Mutating a nanobody against a Limnobaculum peptidoglycan-binding protein

The starting design is a 114-residue nanobody that sits against a mostly helical face of a Limnobaculum peptidoglycan-binding protein. All structures and binding effects here are computed predictions, and none is measured.

Target sequence, possibly one domain of the protein: MKPYSVTFIHALDYLLRAEGGYVNDPADRGGETKYGISKRAYPHLNIAALTEEQATDIYYRDYWLKAKCDQLPPGISLMVFDGIVQHGSTTAIQQLQRAPGVTDDGIIGQRTLISANTTMVSVRFICQRILTQRSRTYARIVANNPSQAKFISGWFNRLDSLMLAVEEVVG

Starting nanobody: QVQLVETGGGLVQPGGSLRLSCTASGFDSDFHFMTWYRQAPGKQRELVAVINIKEEFQNYTDSVRGRFTISRDNTKNMVYLQMNSLKPEDTAVYYCNVFMKNSWGQGTQVTVSS

Folding the sequences together gives this model.
Amino acid sequence: MKPYSVTFIHALDYLLRAEGGYVNDPADRGGETKYGISKRAYPHLNIAALTEEQATDIYYRDYWLKAKCDQLPPGISLMVFDGIVQHGSTTAIQQLQRAPGVTDDGIIGQRTLISANTTMVSVRFICQRILTQRSRTYARIVANNPSQAKFISGWFNRLDSLMLAVEEVVG
Amino acid sequence: QVQLVETGGGLVQPGGSLRLSCTASGFDSDFHFMTWYRQAPGKQRELVAVINIKEEFQNYTDSVRGRFTISRDNTKNMVYLQMNSLKPEDTAVYYCNVFMKNSWGQGTQVTVSS
């Protein structure tokens, strides 16, 4: 068992404030949800009985480690982690890759990790460039489906909160 | 509701030591993380240390690693931050926080100056 990093616990604490608590709305396409973990994504879980420890392990195993956030600088790891939850792994990794200008194939490999860890600019600057990529993703979503425009304010409120959380780990 | 009380702050010389305490009440889960944050005047609150009380896991931000130690009292609901080799840049209000409860105490002031 590898202990969680301070950055992971901070990132998850931020994310769960944004994702809310238990929800079971028949109209919700994700279905029963607790700690931001849905029955649709985990059909074999008893969502109502999900504990904080189980939720933490799911996010660590299936999101943090799967995207190699443990190998990214603090701040960038938080940005990617939140992006995976909101946009999915491929999109979030492409958003990271475009920030330092490497190939945006959506696969977090050695070239992406080296670029993120050896950047000539600050971690904070790379985080700002990732925010620009997320903003472009929001613009594309609305351009492709204008009915999504009603969510724009909430999406940008999340970006504001995300940068506050990033500042708490990049100092 | 979770209630948090931080104590143990004060004025100390560079190189000195302080032990902060956090009493937390109002939760009933054995699985939780407790975190220390600090906020210097005019700056954003920043992460310091985390402990998983149930599993005895601890970790620290790089700026305090090797100087600060987070620990718990065996009687539960008590978390400490032992701060050694204090520097002027450690001057801040220190807060404890319980993971996922979004609850903050008043904090305790630590001042490191000649």
């Amino acid at each position: 068992m590898k202990p969680y990093s301070v950055t992971f616990i901070h990132a998850l604490d931020y994310l769960l404030r944004a994702e809310g608590g238990y929800v079971n709305d028949p109209a919700d396409r994700g279905g029963e949800t607790k700690y931001g973990i849905s029955k649709r994504a985990y059909p074999h879980l008893n969502i109502a009985a999900l504990t904080e420890e189980q939720a933490t392990d799911i996010y660590y195993r299936d999101y943090w480690l799967k995207a190699k956030c443990d190998q990214l600088p603090p701040g960038i790891s938080l940005m990617v982690f939140d992006g995976i939850v909101q946009h999915g792994s491929t999109t979030a990794i492409q958003q990271l890759q475009r920030a330092p200008g490497v190939t945006d194939d959506g696969i977090i490999g050695q070239r992406t990790l080296i670029s993120a860890n050896t950047t000539m600019v600050s971690v904070r600057f790379i985080c700002q460039r990732i925010l620009t990529q997320r903003s472009r993703t929001y613009a594309r979503i609305v351009a492709n489906n204008p009915s999504q425009a009603k969510f724009i304010s909430g999406w940008f409120n999340r970006l504001d909160s995300l940068m506050l959380a990033v500042e708490e780990v990049v100092g | 509701q979770v209630q948090l009380v931080e104590t143990g702050g004060g004025l100390v010389q560079p190189g000195g030591s302080l032990r902060l305490s956090c009493t937390a009440s109002g939760f009933d889960s054995d699985f939780h993380f407790m975190t220390w944050y600090r906020q210097a005047p005019g700056k954003q609150r920043e992460l310091v240390a985390v402990i998983n009380i149930k599993e005895e896991f601890q970790n620290y931000t790089d700026s305090v690693r090797g100087r600060f130690t987070i620990s718990r009292d065996n009687t539960k609901n008590m978390v400490y931050l032992q701060m050694n080799s204090l520097k002027p840049e450690d001057t801040a209000v220190y807060y404890c926080n319980v993971f996922m409860k979004n609850s903050w105490g008043q904090g305790t002031q630590v001042t490191v100056s000649s």

Numbering is sequential along each chain, with no antibody scheme applied. The binder's CDR3 meets the target's first helix: F99 packs against I9, L12 and D13, the M100 backbone hydrogen-bonds to D13, and N102 rests on R17. Binder M100 also contacts target L16, Y35 and E52, and binder K101 forms a salt bridge with E52.

In CDR1, F33 lies against target Y4, I9 and T56. In CDR2, V50, F57 and N59 cover the target's N-terminal stretch, while K54 pairs with target E53. From the framework, Y37 and L47 meet target H10, Q44 touches E167, and R45 pairs with E168. Each variant is built on the running best and compared with it, beginning with this design.

After F99L/K101F, the binder is predicted to bind more loosely. Leucine shrinks the side chain facing the target helix, and phenylalanine removes the charge that paired with target E52. The variant has no reliable pose, so its new contacts are unknown, and it is dropped.

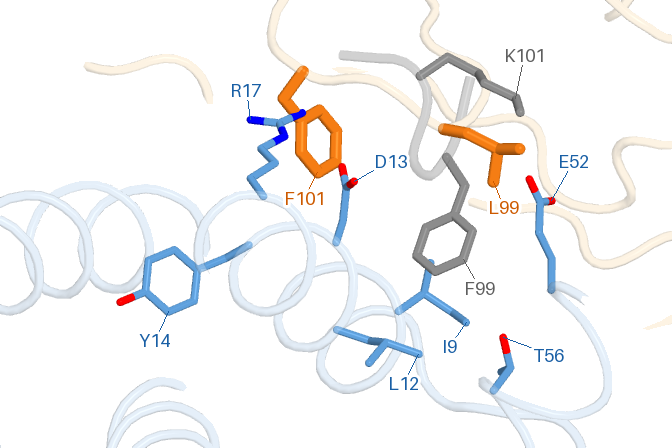
F99L/K101F is overlaid on the earlier pose near target I9, L12, D13 and E52, with old side chains gray, new ones orange and target residues blue. Each close-up shows one of several predicted models, with close polar atoms joined by dashes; the text counts only contacts that most of the models share.

If F57L/K101G is applied, predicted binding goes down. The binder gives up the ring that lay against target P3 and Y4, along with the salt bridge to E52. No dependable pose emerges, and either loss could be responsible.

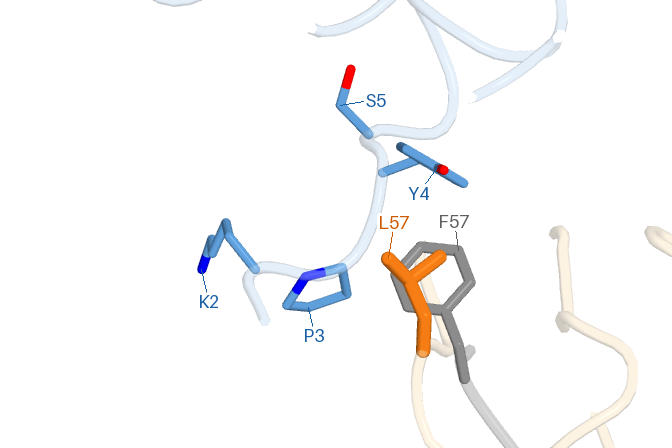
F57L is overlaid on the earlier pose beside target K2, P3, Y4 and S5.

The next variant modeled is F57L/F99N, and it appears to impair binding. Two aromatic contacts change at once, and the small, polar asparagine is probably a poor partner for target I9 and L12. That remains an inference, since the binder cannot be placed with confidence.

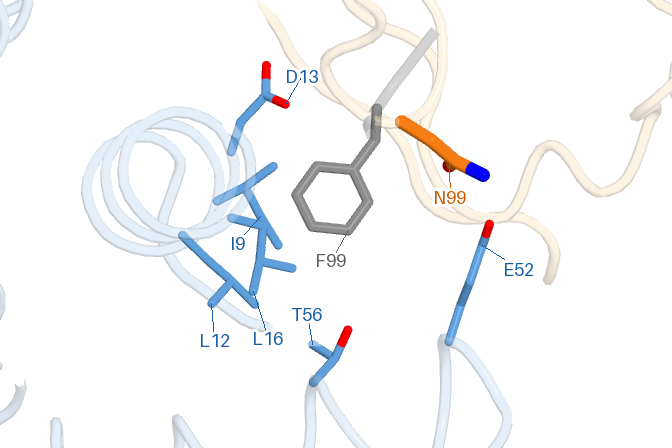
F99N is overlaid on the earlier pose near target I9, L12, D13 and L16.

Once F31Y/N102I is introduced, the predicted interaction weakens. Binder F31, in CDR1, only grazed target E52, whereas N102 lay against R17. Isoleucine offers that arginine no polar partner, but the pose is too uncertain to show whether this is the cause.

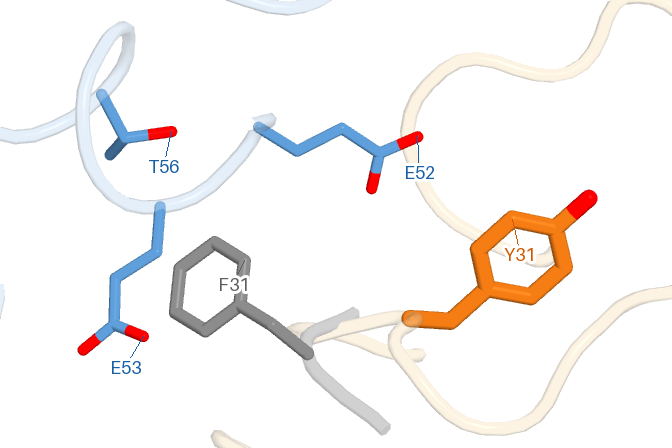
F31Y is overlaid on the earlier pose beside target E52, E53 and T56.

F57E/F99Y is expected to leave binding about as it is. Binder Y99 keeps the packing on target I9, L12 and D13, and its hydroxyl allows a new hydrogen bond to T56. Binder E57 only brushes target M1, K2 and P3, where phenylalanine had packed on P3 and Y4. A gain and a loss may be cancelling, and the starting design remains the running best.

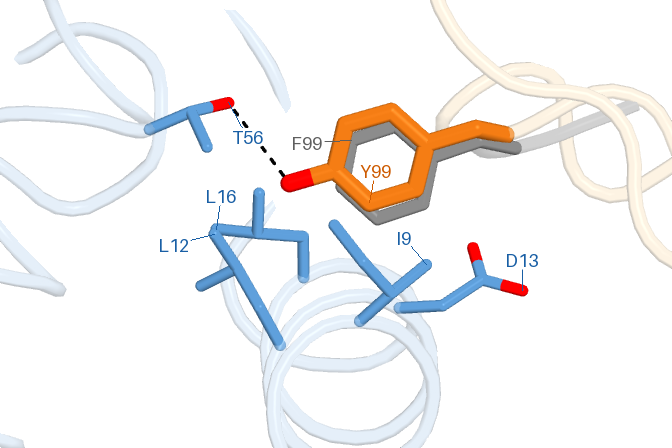
F99Y is shown with target I9, L12, D13, L16 and T56.

After F57I/F99W, the binder is expected to hold the target less tightly. Isoleucine replaces the flat ring beside target Y4, and tryptophan brings a larger ring system to the helix. It may be too bulky there, although no trustworthy pose is available to check.

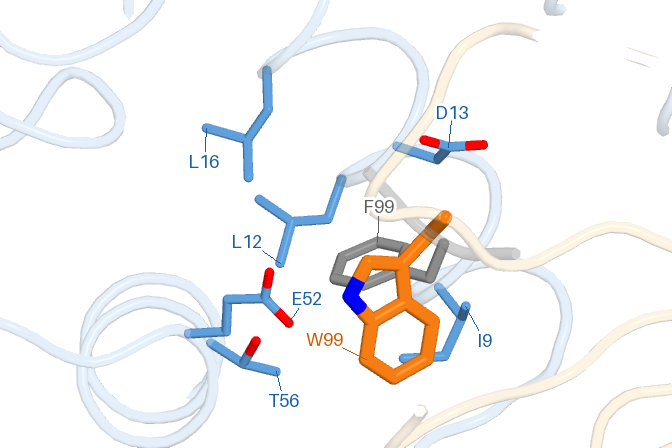
F99W is overlaid on the earlier pose near target I9, L12, D13 and L16.

With F31E/F99L applied, computed binding falls. Glutamate puts a negative charge at a position near target E52, which could be repulsive, while leucine removes the ring from the helix contact. The binding mode is unresolved, so the two effects cannot be separated.

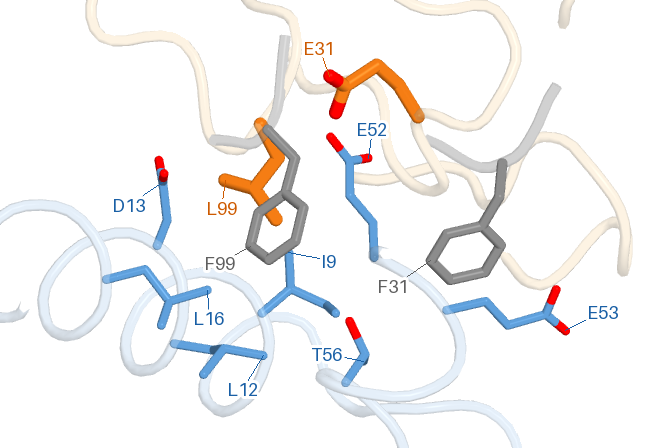
F31E/F99L is overlaid on the earlier pose near target I9, L12, E52 and E53.

Modeling F31P/F99M suggests that it impairs binding. Proline restricts the CDR1 backbone, and methionine swaps a rigid ring for a flexible chain where F99 met target I9 and L12. The uncertain placement leaves no contacts to explain the result.

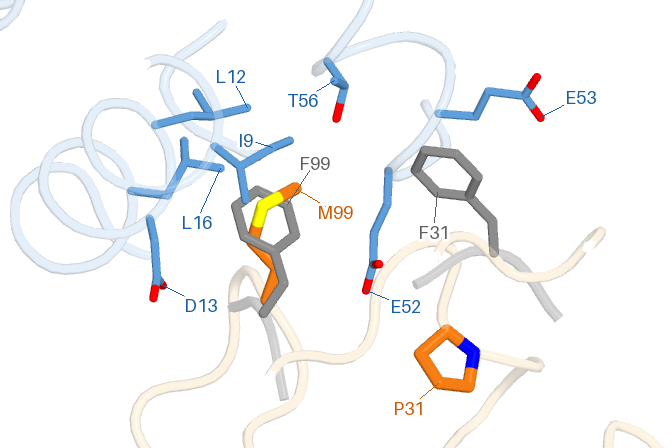
F31P/F99M is shown with target I9, L12, D13 and E52.

Once F57L/F99L is in place, the modeled interaction weakens. Both positions stay hydrophobic, yet the binder finds no convincing pose. Hydrophobicity alone apparently does not replace this pair of rings, and the starting design is still the running best.

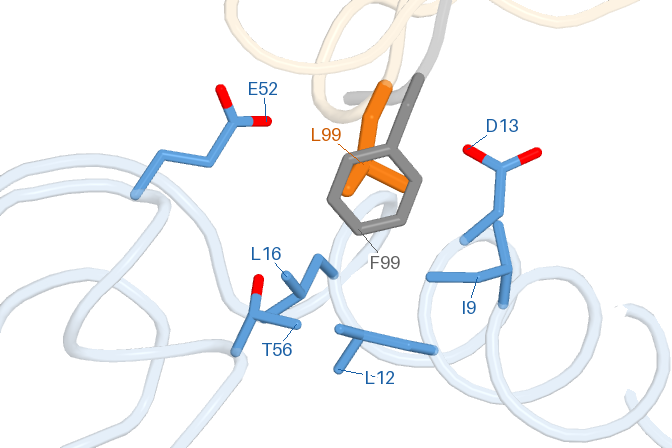
F99L is shown beside target I9, L12, D13 and L16.

F99L/M100G is expected to improve binding greatly. Binder L99 packs on target L12, D13, L16 and E52, leaving I9 and taking over part of the surface that M100 covered. G100 has no side chain but keeps the backbone hydrogen bond to D13.

The rest of the interface adjusts. Binder H32 gains a backbone hydrogen bond to target E52, Y37 gains a hydrogen bond to D13, and L47 now reaches I9. The binder loses the backbone bond from L47 to E168, the packing of V50 on V6, and the salt bridge from K54 to E53.

Every earlier variant with F99L kept M100 and fared worse, so removing the methionine plausibly makes room for leucine and lets CDR3 settle against the helix. M100G is never tested alone, however, so the gain belongs to the pair. Both mutations enter the running best.

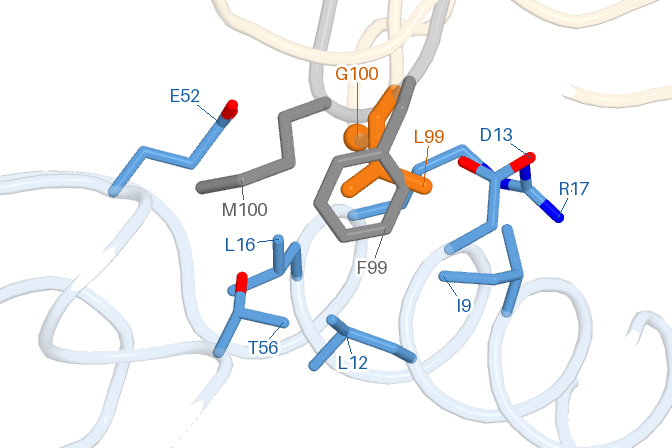
F99L/M100G is shown with target L12, D13, L16 and E52.

After F31G/F33Y, the binder is predicted to bind tighter. In the running best, binder F33 packed on target Y4 and T56. Y33 packs on Y4, I9 and E53 and hydrogen-bonds to E53, which fits a site where a hydrophobic patch borders an acidic residue. Position 31 still only grazes target E52, so any contribution from glycine is not evident in the contacts. Both mutations are carried forward.

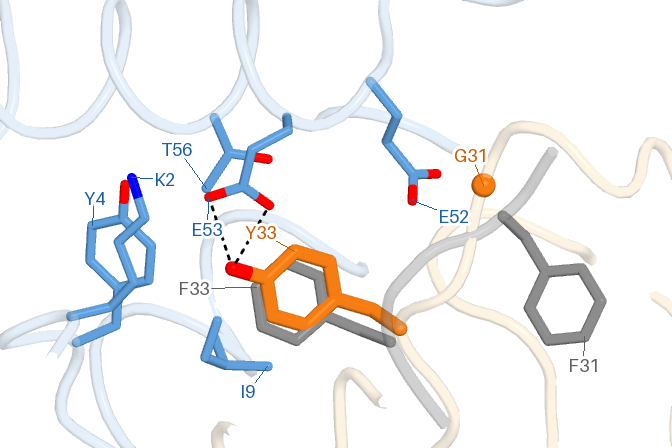
F31G/F33Y is shown with target Y4, I9, E52 and E53.

If N52L/N102V is applied to this running best, predicted binding drops. Binder position 52, in CDR2, makes only slight contact with target E53 before and after. N102 had both packed on target R17 and hydrogen-bonded to it, and valine keeps only the packing. The missing bond is a plausible cause, despite added contacts from binder Y33 and L99 to target E52. The variant is set aside.

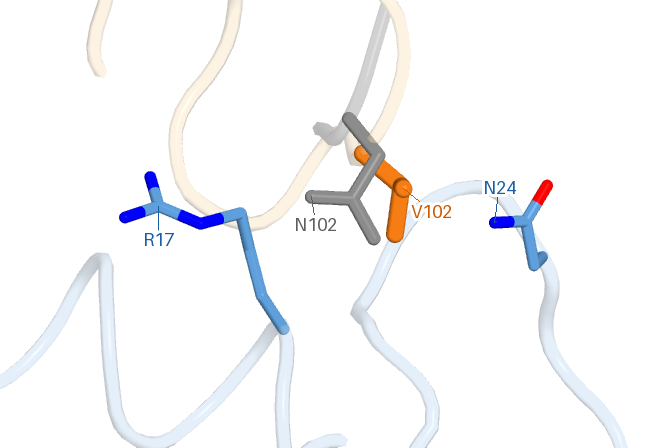
N102V is shown with target R17 and N24.

When V50I/E55Y is modeled, it appears to leave binding largely unaffected. The longer I50 reaches target V6 as well as I9. Y55 removes a negative charge near target E53, but it hardly touches that residue and gives up the packing E55 had on K2 and E53. Binder F57 also shifts from target K2 and Y4 to M1. These trades seem to balance, and the running best stays.

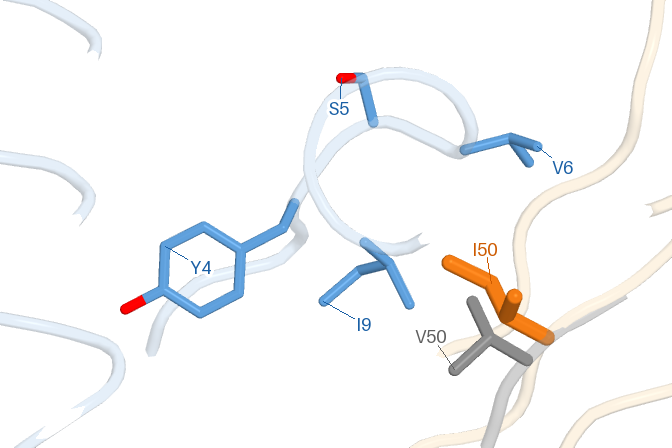
V50I is shown with target Y4, S5, V6 and I9.

Once E56Y/N102V is introduced, the predicted interaction weakens sharply. Binder position 56, in CDR2, has no lasting target contact with either side chain. V102 again lacks the hydrogen bond to target R17, and binder F57 loses touch with K2. The recurring loss points to a need for a polar residue at 102, but the contacts do not explain why this decline is so much larger. Neither mutation is kept.

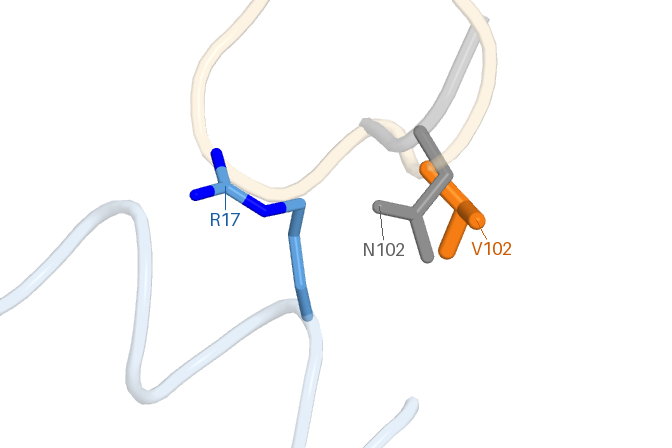
N102V is shown beside target R17.

D30S/Y33F is expected to weaken binding. In CDR1, S30 loses the faint contacts that D30 made with target Y35, T51 and E52. F33 packs on target Y4, E52, E53 and T56 and gains a backbone hydrogen bond to E52, but loses the hydrogen bond to E53 and the contact with I9. Binder L99 also moves off target L12 toward E52. This supports a role for the tyrosine hydroxyl, though D30S may share the responsibility.

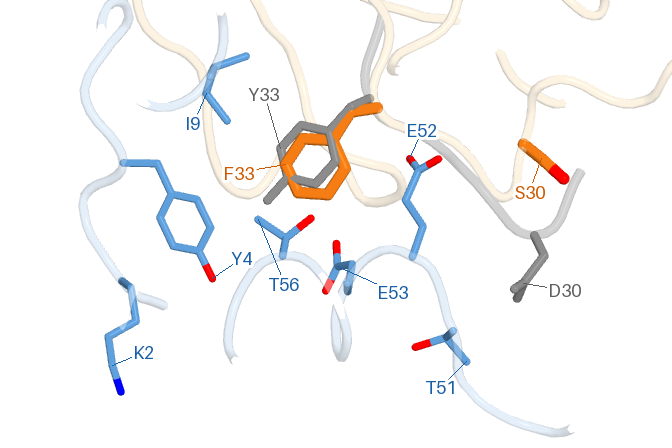
D30S/Y33F is shown with target Y4, I9, T51, E52 and E53.

The best design overall carries F31G/F33Y/F99L/M100G. It is predicted to bind far better than the start, with a confidently modeled interface.

Final nanobody: QVQLVETGGGLVQPGGSLRLSCTASGFDSDGHYMTWYRQAPGKQRELVAVINIKEEFQNYTDSVRGRFTISRDNTKNMVYLQMNSLKPEDTAVYYCNVLGKNSWGQGTQVTVSS

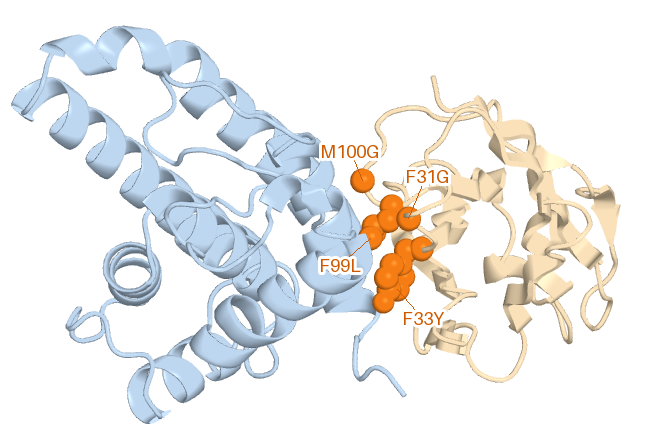
The whole final complex is shown with the target pale blue, the binder pale orange and the side chains that differ from the start as orange spheres.

The predictions favor a binder that fits closely along the target's first helix and answers its charged residues with hydrogen bonds. In CDR3, that means leucine at 99 against target L12 and L16, paired with glycine at 100, whose backbone bonds to D13. At 102, they favor asparagine, which can accept a hydrogen bond from target R17. In CDR1, they favor tyrosine at 33, covering target Y4 and I9 and bonding to E53, alongside glycine at 31.

Binder Y37, R45, L47 and N59 also support the modeled interface through target D13, H10, E168, V6 and Y4, although none is varied here. Position 50 tolerates valine or isoleucine in the combination tried. Phenylalanine is the safer choice at 57: every variant with leucine or isoleucine there fares worse, and glutamate only breaks even alongside F99Y.

The predictions argue against branched hydrophobic residues at 102, against reverting Y33 to phenylalanine, and against replacing F99 with a nonaromatic residue or tryptophan while M100 remains. Because every variant changes two positions, these preferences are best read as applying to combinations.